Edits to a minibinder against a B12-binding domain protein

The target was a B12-binding domain containing protein from Heliomicrobium modesticaldum.

Target sequence: MNRINVAQEHYCSAATQMIMAQLYPFVFSGPSKNRRLVATSVSGELHEIGIRMVADFLEMDGWDTYYLGASTPAANVVQALRDNNAQVLALSATMTFHVRNVEDMIRVVRAAKDVGNVKIMVGGYPFNIEKDLWRQVGADAYAADALAAVDTANRLVTGE

Starting binder sequence: MTLRETARMLLEDELAASKVKLANATSEEIRRHLRDYIQDLQDGIAALANDPNATERVIRKFGQ

The two are predicted to dock like this:
């Protein structure tokens, strides 16, 4: 007989509670902080997982994040900052020869008067091994990993 | 969703994408890199499954 017994009803109820707990962090992952971030990696990047982690972890922290795929032209990044009224731009490069692409992206963003005020944080292996590189490319901060990026983004908008 | 579950999903997605890239890659340099990367992803996924304290280590490795 395939009737559901009390233990199986508890299992269904427990599975529902697990689904609610997974959804509940999004509903109670904090009320929205009313903070918006655009996240992208620069053109030619082979691996996107780090910047995807940054976007997802910030979502968990109450931010609205807008992840743009690799190879997004600088003009489209500017438009996304504009369209979303973003306070922070997160840029990732994992290969050292892509650092120039980060610098070029930042220049374009800064030149766009309506969004040039955005706070820019950078991340990726080159920035972890060369201490002042994030300043040289014109960023406002760097984050060593996606966990640090959550703290850094919050500090950038609070003025710390 | 927890940081561990989020990290696991991201690593699984990246693993699947990297396997596709490997299947299509023709450069031996790129193929070698992808094979090493796939192994790293598999090790990270296994660490997340088997060690509840691995989450930060895995995030720091792949979230740079």

All structures and effects described here were computed, not measured.

(1) The L3K+D13E+E14D+Y37F mutant was predicted to bind worse than the starting design. Binder Lys3 kept the contacts of Leu3 with target Phe57 and Met60 and also reached Leu147. Binder Glu13 preserved the salt bridge to target Arg52, while binder Asp14 and Phe37 stayed against target Ile49 and His47, respectively. The pose shifted, but the contacts did little to explain the decline. A charged lysine among nonpolar residues was one possible cost. The starting design remained the running best.

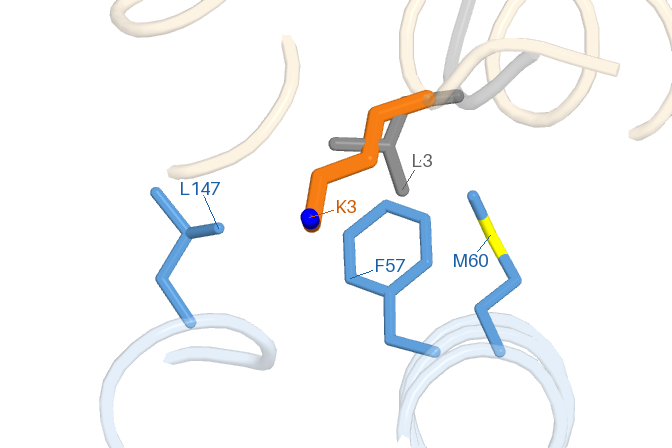
L3K near target Phe57, Met60 and Leu147, with the old side chain gray, the new one orange and target residues blue. Dashes in these pictures mark polar contacts in a single prediction; a bond that most other predictions lack is treated as absent in the text.

(2) L10A+K21R+R60Q+Q64R was expected to give a weaker binder and was not kept. Binder Arg60 had formed a salt bridge with target Asp145, which neutral Gln60 only grazed. Binder Lys21 had hydrogen-bonded to the backbone of target Leu46, a bond that Arg21 did not make. In the binder's first helix, Ala10 still met target Ile49, Arg52 and Met53, though with less side chain to bury. At the binder's C terminus, Arg64 engaged the target as lightly as Gln64 had. The lost polar bonds and reduced bulk could each have contributed.

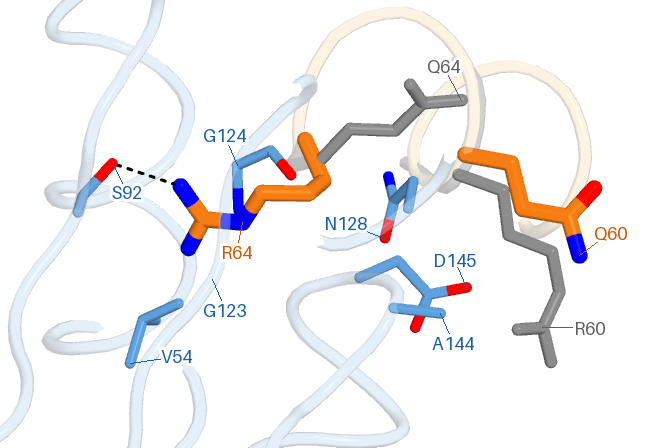
Q64R and R60Q, with target residues including Gly124, Asn128, Ala144 and Asp145.

(3) The pair K21R+H33F was predicted to be harmful. Binder Arg21 hydrogen-bonded to the backbone of target Glu45, where Lys21 had bonded to that of Leu46. In the binder's second helix, Phe33 rested against target Leu46 but could not reproduce the hydrogen bond from His33 to target His47. The exchange apparently did not pay at this loop of the target, although neither edit could be blamed individually. The starting design was retained.

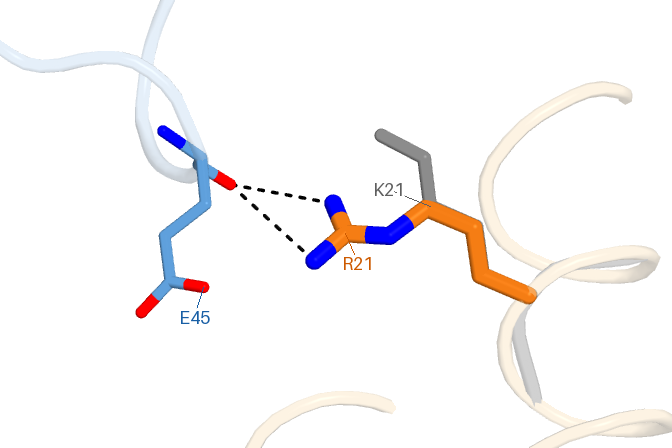
K21R beside target Glu45, with the old binder laid onto the new pose.

(4) With R60K+Q64F, the design was predicted to bind better, and it became the running best. Binder Gln64 had only skimmed the target. Phe64 settled into a pocket lined by target Ile51, Val54, Ser92, Met121, Val122, Gly123, Ala143, Asp145 and Ala149, and its backbone hydrogen-bonded to Ser92. Binder Lys60 stayed against target Asp145 without the salt bridge that Arg60 had made. Elsewhere, binder Leu34 and Ile59 gained contact with target Leu46 and Met53, respectively, and binder Lys21 traded its backbone bond for contact with target Glu45. Burial of an aromatic ring in a largely nonpolar pocket was the likeliest source of the gain, though the edits were not separated.

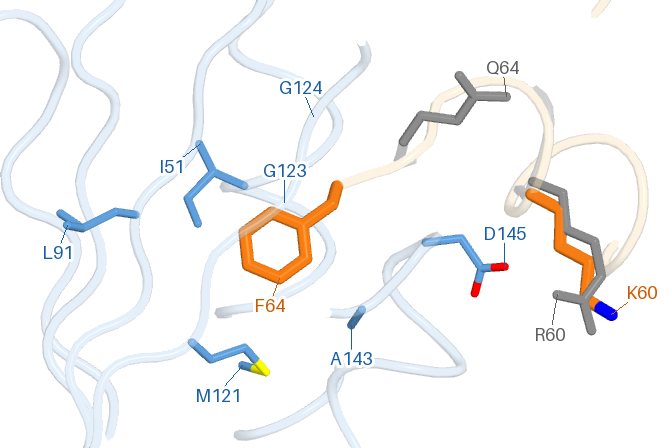
Q64F and R60K, with target residues including Ile51, Met121, Gly123, Ala143 and Asp145.

(5) Y37F+F64Q yielded what was expected to be a weaker binder than the running best. Restored to glutamine, binder residue 64 left the pocket and again only brushed the area around target Gly124 and Asp145. Binder Phe37 lay more closely against target His47 than Tyr37 had, and binder Lys60 gained a salt bridge to target Asp145, but these did not compensate. The result supported the inference that filling the pocket mattered more than that salt bridge. Neither edit was carried forward.

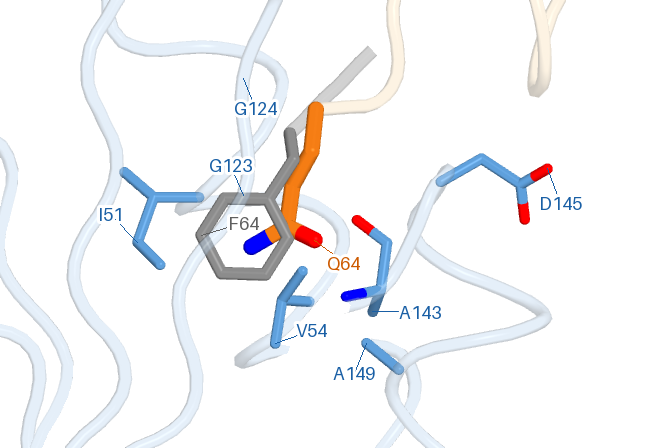
F64Q, with target residues including Ile51, Val54, Gly123, Ala143 and Ala149.

(6) The T2I+E56M mutant was predicted to bind far worse and was discarded. Binder Thr2, near the N terminus, had made only slight contact with target Met60, and binder Glu56, in the third helix, had lain against target Leu147. Both edits replaced polar side chains with nonpolar ones. The mutant could not be placed reliably on the target, so there were no new contacts to explain the large decline.

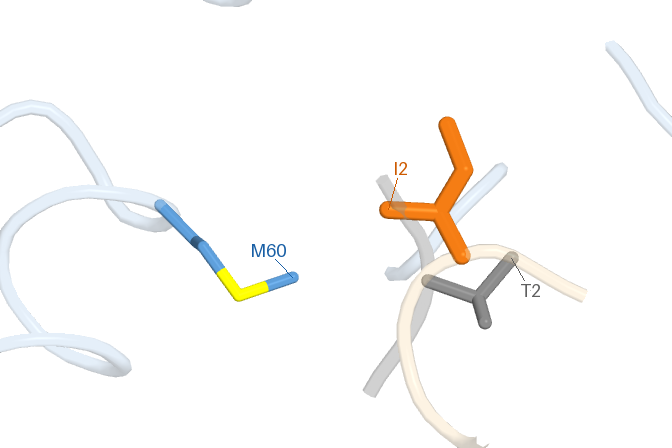
T2I near target Met60, with the mutant laid onto the earlier design's pose.

(7) L3I+Y37N was predicted to be harmless, with no clear benefit. Binder Ile3 kept the nonpolar contacts with target Phe57 and Met60 and added Leu147. Binder Asn37 hydrogen-bonded to the backbone of target Leu46, whereas Tyr37 had been only loosely associated with His47 and Ile49. Other contacts were reshuffled: binder Glu14 gained a salt bridge to target Arg52, and binder Leu11 moved from target Ile49 to Met53. Gains and losses seemed to balance, and the running best was unchanged.

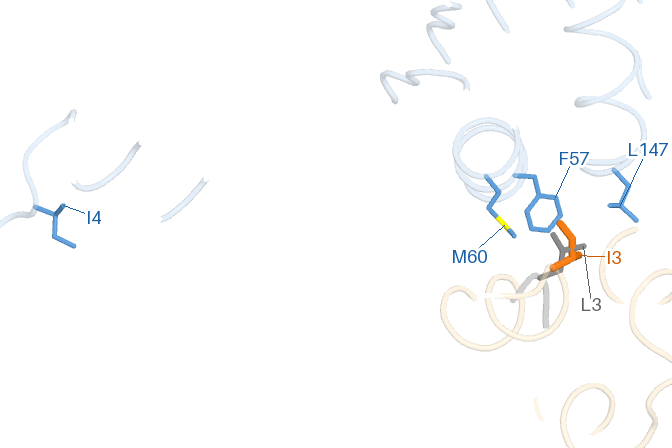
L3I near target Ile4, Phe57, Met60 and Leu147.

(8) A17E+I30E was expected to produce a stronger binder, and both edits were carried forward. Binder Ala17, in the first helix, had made no steady contact, but the longer, acidic Glu17 formed a salt bridge with target Arg52. Binder residue 30 had no steady target contact as either isoleucine or glutamate in this comparison. The new charge pair was the most evident explanation, even though binder Lys21 and Leu34 lost their contacts with target Glu45 and Leu46. An indirect contribution from Glu30 could not be excluded.

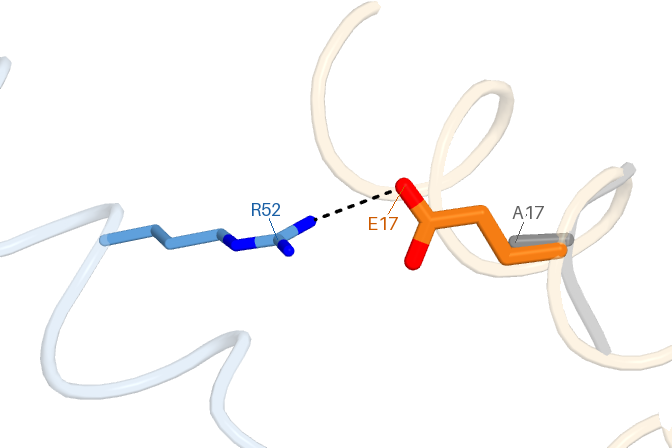
A17E beside target Arg52, with the old binder laid onto the new pose.

(9) Together, T6R+A7V+D13Q+G63P were predicted to be helpful, and this mutant became the running best. Binder Thr6 had rested on target Phe57 and Met60; Arg6 kept the Met60 contact and formed a salt bridge with Asp56. Binder Val7 reached target Phe57, where Ala7 had only grazed Met53. Binder Gln13 gave up the salt bridge that Asp13 had made to target Arg52, while binder Glu14 gained hydrogen bonds to the backbone of target Glu48 and Ile49. In the binder's tail, Pro63 lay against target Gly124 and Tyr125, replacing the backbone hydrogen bond between Gly63 and target Ala146. Proline restricts the backbone and may have steadied the neighboring Phe64, but the credit belonged to the edits as a group.

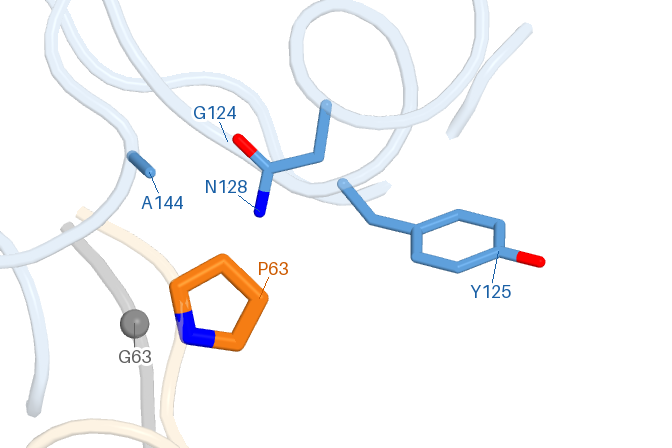
G63P near target Gly124, Tyr125, Asn128 and Ala144.

(10) The R6M+L11I mutant was predicted to bind worse and was not retained. Binder Met6 contacted target Asp56, Phe57 and Met60, but being uncharged it lost the salt bridge from Arg6 to Asp56. Binder Ile11 touched target Ile49 just as Leu11 had. The clearest change was thus the missing charge pair, suggesting that extra nonpolar contact was a poor substitute beside this aspartate. The branching of Ile11, less favorable in a helix, might also have played a part.

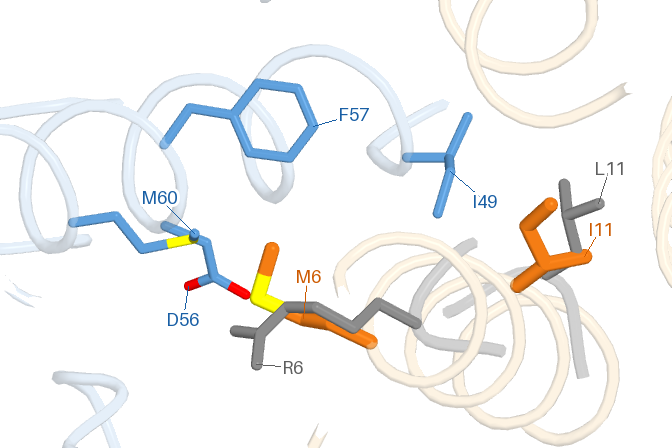
R6M and L11I near target Ile49, Asp56, Phe57 and Met60.

(11) V7E+E17K+K21H+F64K was expected to make a much weaker binder, and the running best stood. No dependable complex was obtained, so only the former contacts could be considered. Binder Val7 and Phe64 had occupied nonpolar sites, at target Phe57 and in the pocket, and both were replaced by charged residues. Binder Lys17 brought a positive charge to the position that had paired with target Arg52. Binder His21, shorter and mostly neutral, replaced a lysine that by then formed a salt bridge with target Glu48. Any of these mismatches could have contributed.

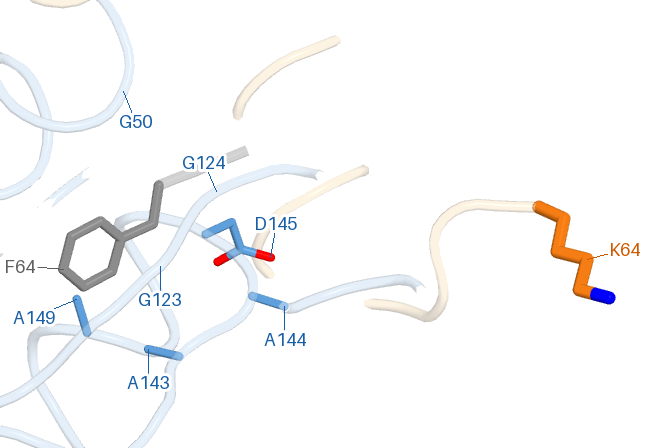
F64K among target residues including Gly123, Ala143, Asp145 and Ala149, with the mutant laid onto the earlier design's pose.

(12) Introducing L10M+H33M gave a design predicted to bind better, which became the running best. Binder Met10 kept the contacts of Leu10 with target Met53 and Asp56 and extended to Arg52. Binder His33, which had lost its hydrogen bond to target His47 in mutant 9, had been resting on target Met95; Met33 touched both Met95 and Leu46. Binder Arg6 also drew closer to target Asp56. Flexible, unbranched methionine side chains plausibly fitted these surfaces more fully, although their separate effects were unknown.

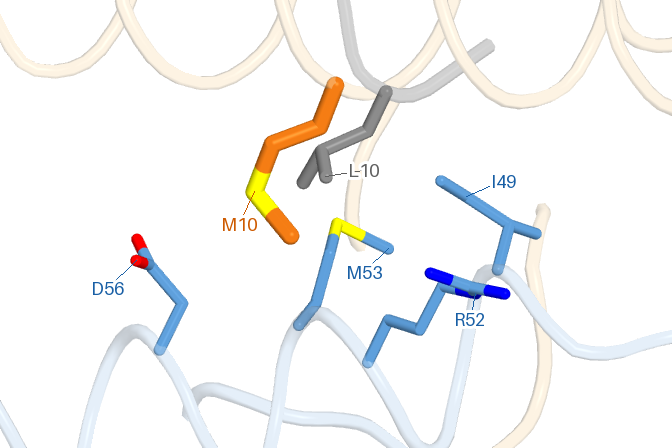
L10M near target Ile49, Arg52, Met53 and Asp56.

(13) The combination M10I+L11K+E17S+I59F was predicted to be very harmful and was dropped. Its placement on the target was too uncertain for contacts to be read. In the running best, binder Leu11 had covered target Ile49 and binder Glu17 had paired with target Arg52, roles poorly suited to lysine and serine, respectively. Binder Ile59 had fitted among target Met53, Phe57 and Leu147, where phenylalanine may have been too bulky. Binder Ile10 also had less reach than the methionine that had touched target Arg52. The cause could not be assigned to one edit.

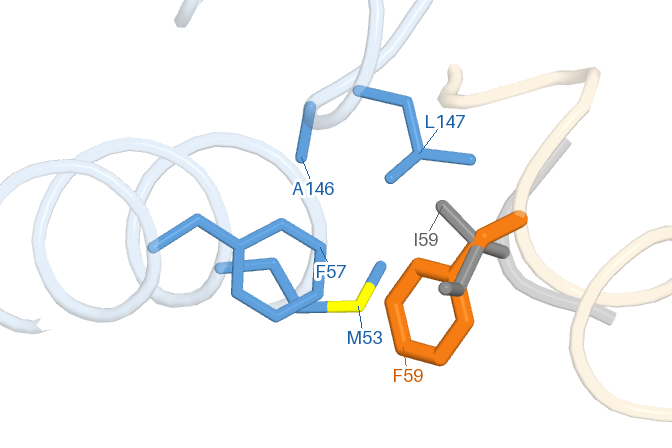
I59F near target Met53, Phe57, Ala146 and Leu147, with the mutant laid onto the earlier design's pose.

(14) E17L+K60A+P63G+F64A left the design predicted to bind far worse, and none of the edits was kept. Binder Ala64 retained the backbone hydrogen bond to target Ser92 but lost the pocket contacts of Phe64, suggesting that the ring mattered more than that bond. Binder Gly63 no longer lay against target Gly124 and Tyr125, and binder Ala60 scarcely reached target Asp145. Binder Leu17 could not maintain the salt bridge to target Arg52. The loosening of the tail and the first helix together probably accounted for the size of the decline.

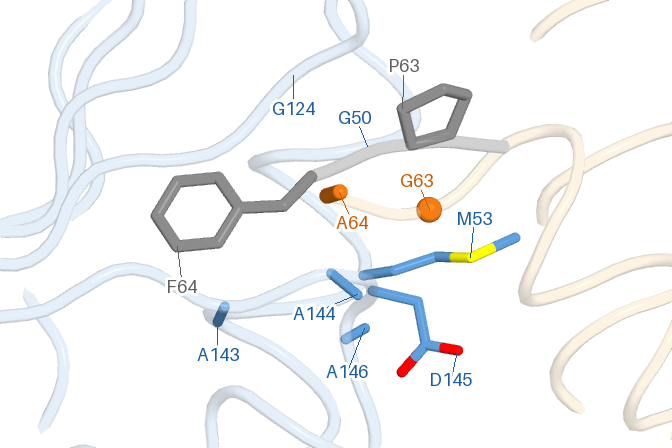
F64A and P63G, with target residues including Gly50, Gly124, Ala143, Ala144 and Asp145.

(15) The E14Y+E56M mutant was expected to be a far weaker binder and was set aside. Binder Glu14 had hydrogen-bonded to the backbone of target Glu48 and Ile49 and formed a salt bridge with Arg52. Tyr14 touched target Ile49 and Arg52 and hydrogen-bonded to Asp56, but the glutamate's polar bonds were gone, as was the salt bridge from binder Arg6 to target Asp56. Binder Met56 contacted target Leu147 as Glu56 had. Disruption of the polar network was a plausible cause. However, E56M had also been present in mutant 6, with a similarly large decline, so it remained suspect.

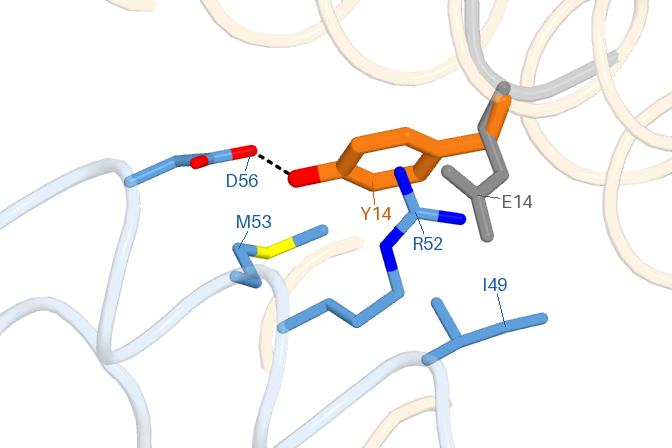
E14Y near target Ile49, Arg52, Met53 and Asp56, with the old binder laid onto the new pose.

(16) A25S+K61Q was predicted to leave binding about the same. Binder residue 25, in a loop, and binder residue 61, in the third helix, made no steady target contact before or after editing. Polar replacements at positions facing away from the contacts would ordinarily be tolerated. The running best was kept.

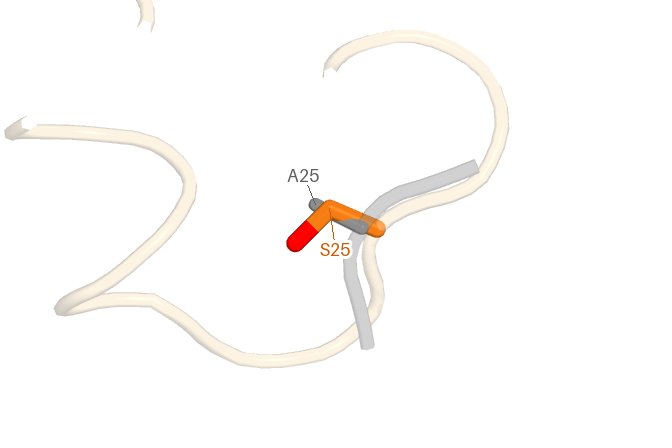
A25S, with no target residue close enough to be drawn.

(17) M10L+K21A was predicted to be harmful and was not adopted. Back as leucine, binder residue 10 kept its contacts with target Met53 and Asp56 but lost Arg52. Binder Ala21 made no steady contact, removing the salt bridge from Lys21 to target Glu48. Binder Glu14 also lost its hydrogen bond to the backbone of target Ile49. The result was consistent with useful roles for both the methionine and the lysine, without distinguishing them.

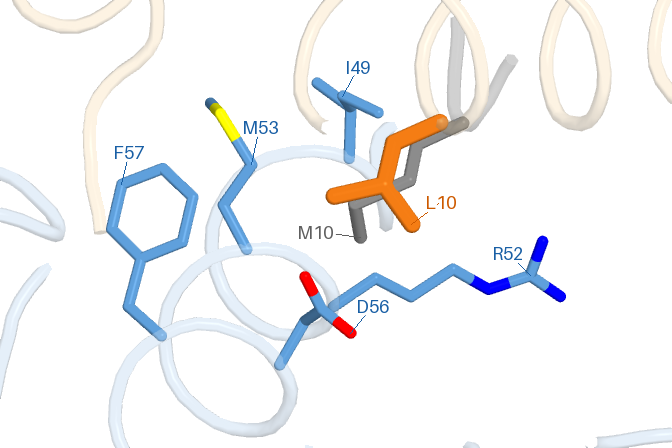
M10L near target Ile49, Arg52, Met53, Asp56 and Phe57.

(18) With I59D+K60E, the design was expected to be a much weaker binder, and the edits were rejected. Binder Asp59 hydrogen-bonded to the backbone of target Ala146 and Leu147, but gave up the nonpolar contacts of Ile59 with Phe57 and Leu147. Both Asp59 and binder Glu60 lay close to target Asp145, against which Lys60 had rested. Repulsion among the carboxylates, together with lost hydrophobic contact, probably outweighed the new hydrogen bonds.

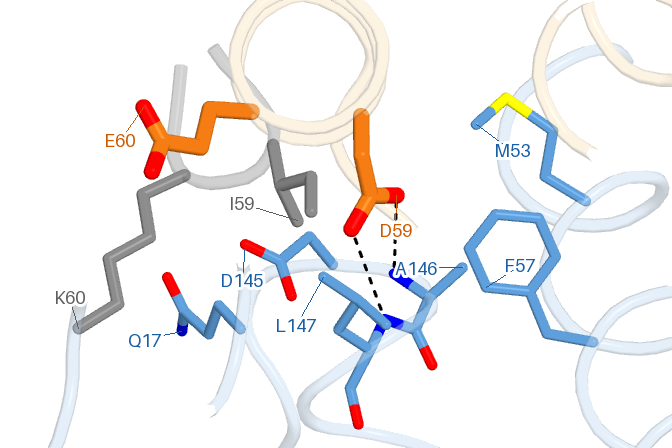
I59D and K60E, with target residues including Met53, Phe57, Asp145, Ala146 and Leu147.

The best design overall was mutant 12, which carried T6R+A7V+L10M+D13Q+A17E+I30E+H33M+R60K+G63P+Q64F relative to the start. It was predicted to bind far better than the starting design, and its interface was modelled with confidence.

Final binder sequence: MTLRERVRMMLEQELAESKVKLANATSEEERRMLRDYIQDLQDGIAALANDPNATERVIKKFPF

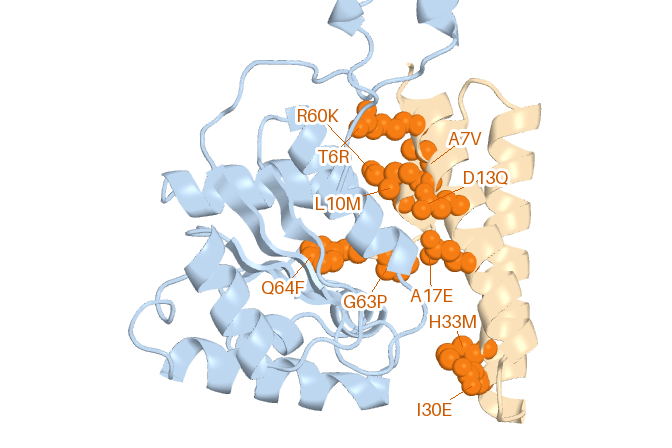
The whole final complex, with the target pale blue, the binder pale orange and side chains that differ from the start shown as orange spheres.

Although edits were always tested in groups, the predictions favored a consistent pattern for this target. At the binder's C terminus, they favored phenylalanine at position 64, filling the pocket around target Ile51, Val54 and Met121, preceded by proline against target Gly124 and Tyr125. Along the first helix, they favored complementary charges: binder Arg6 for target Asp56, binder Glu14 and Glu17 for target Arg52, and binder Lys21 for target Glu48. Glu14 also hydrogen-bonded to the target backbone, as did binder Tyr37, although a mutant with asparagine at 37 was tolerated.

Between these polar pairs, the predictions favored medium-sized nonpolar side chains: binder Leu3, Val7 and Ile59 around target Phe57, binder Met10 at target Met53, binder Leu11 at target Ile49, and binder Met33 at target Leu46 and Met95. They disfavored mutants with a small, polar or charged residue at binder position 64, acidic residues beside target Asp145, charges at the nonpolar sites, or replacements that broke the first helix's salt bridges at positions 6, 14, 17 and 21. Methionine at binder position 56 appeared only in mutants predicted to bind far worse, for reasons the contacts did not reveal.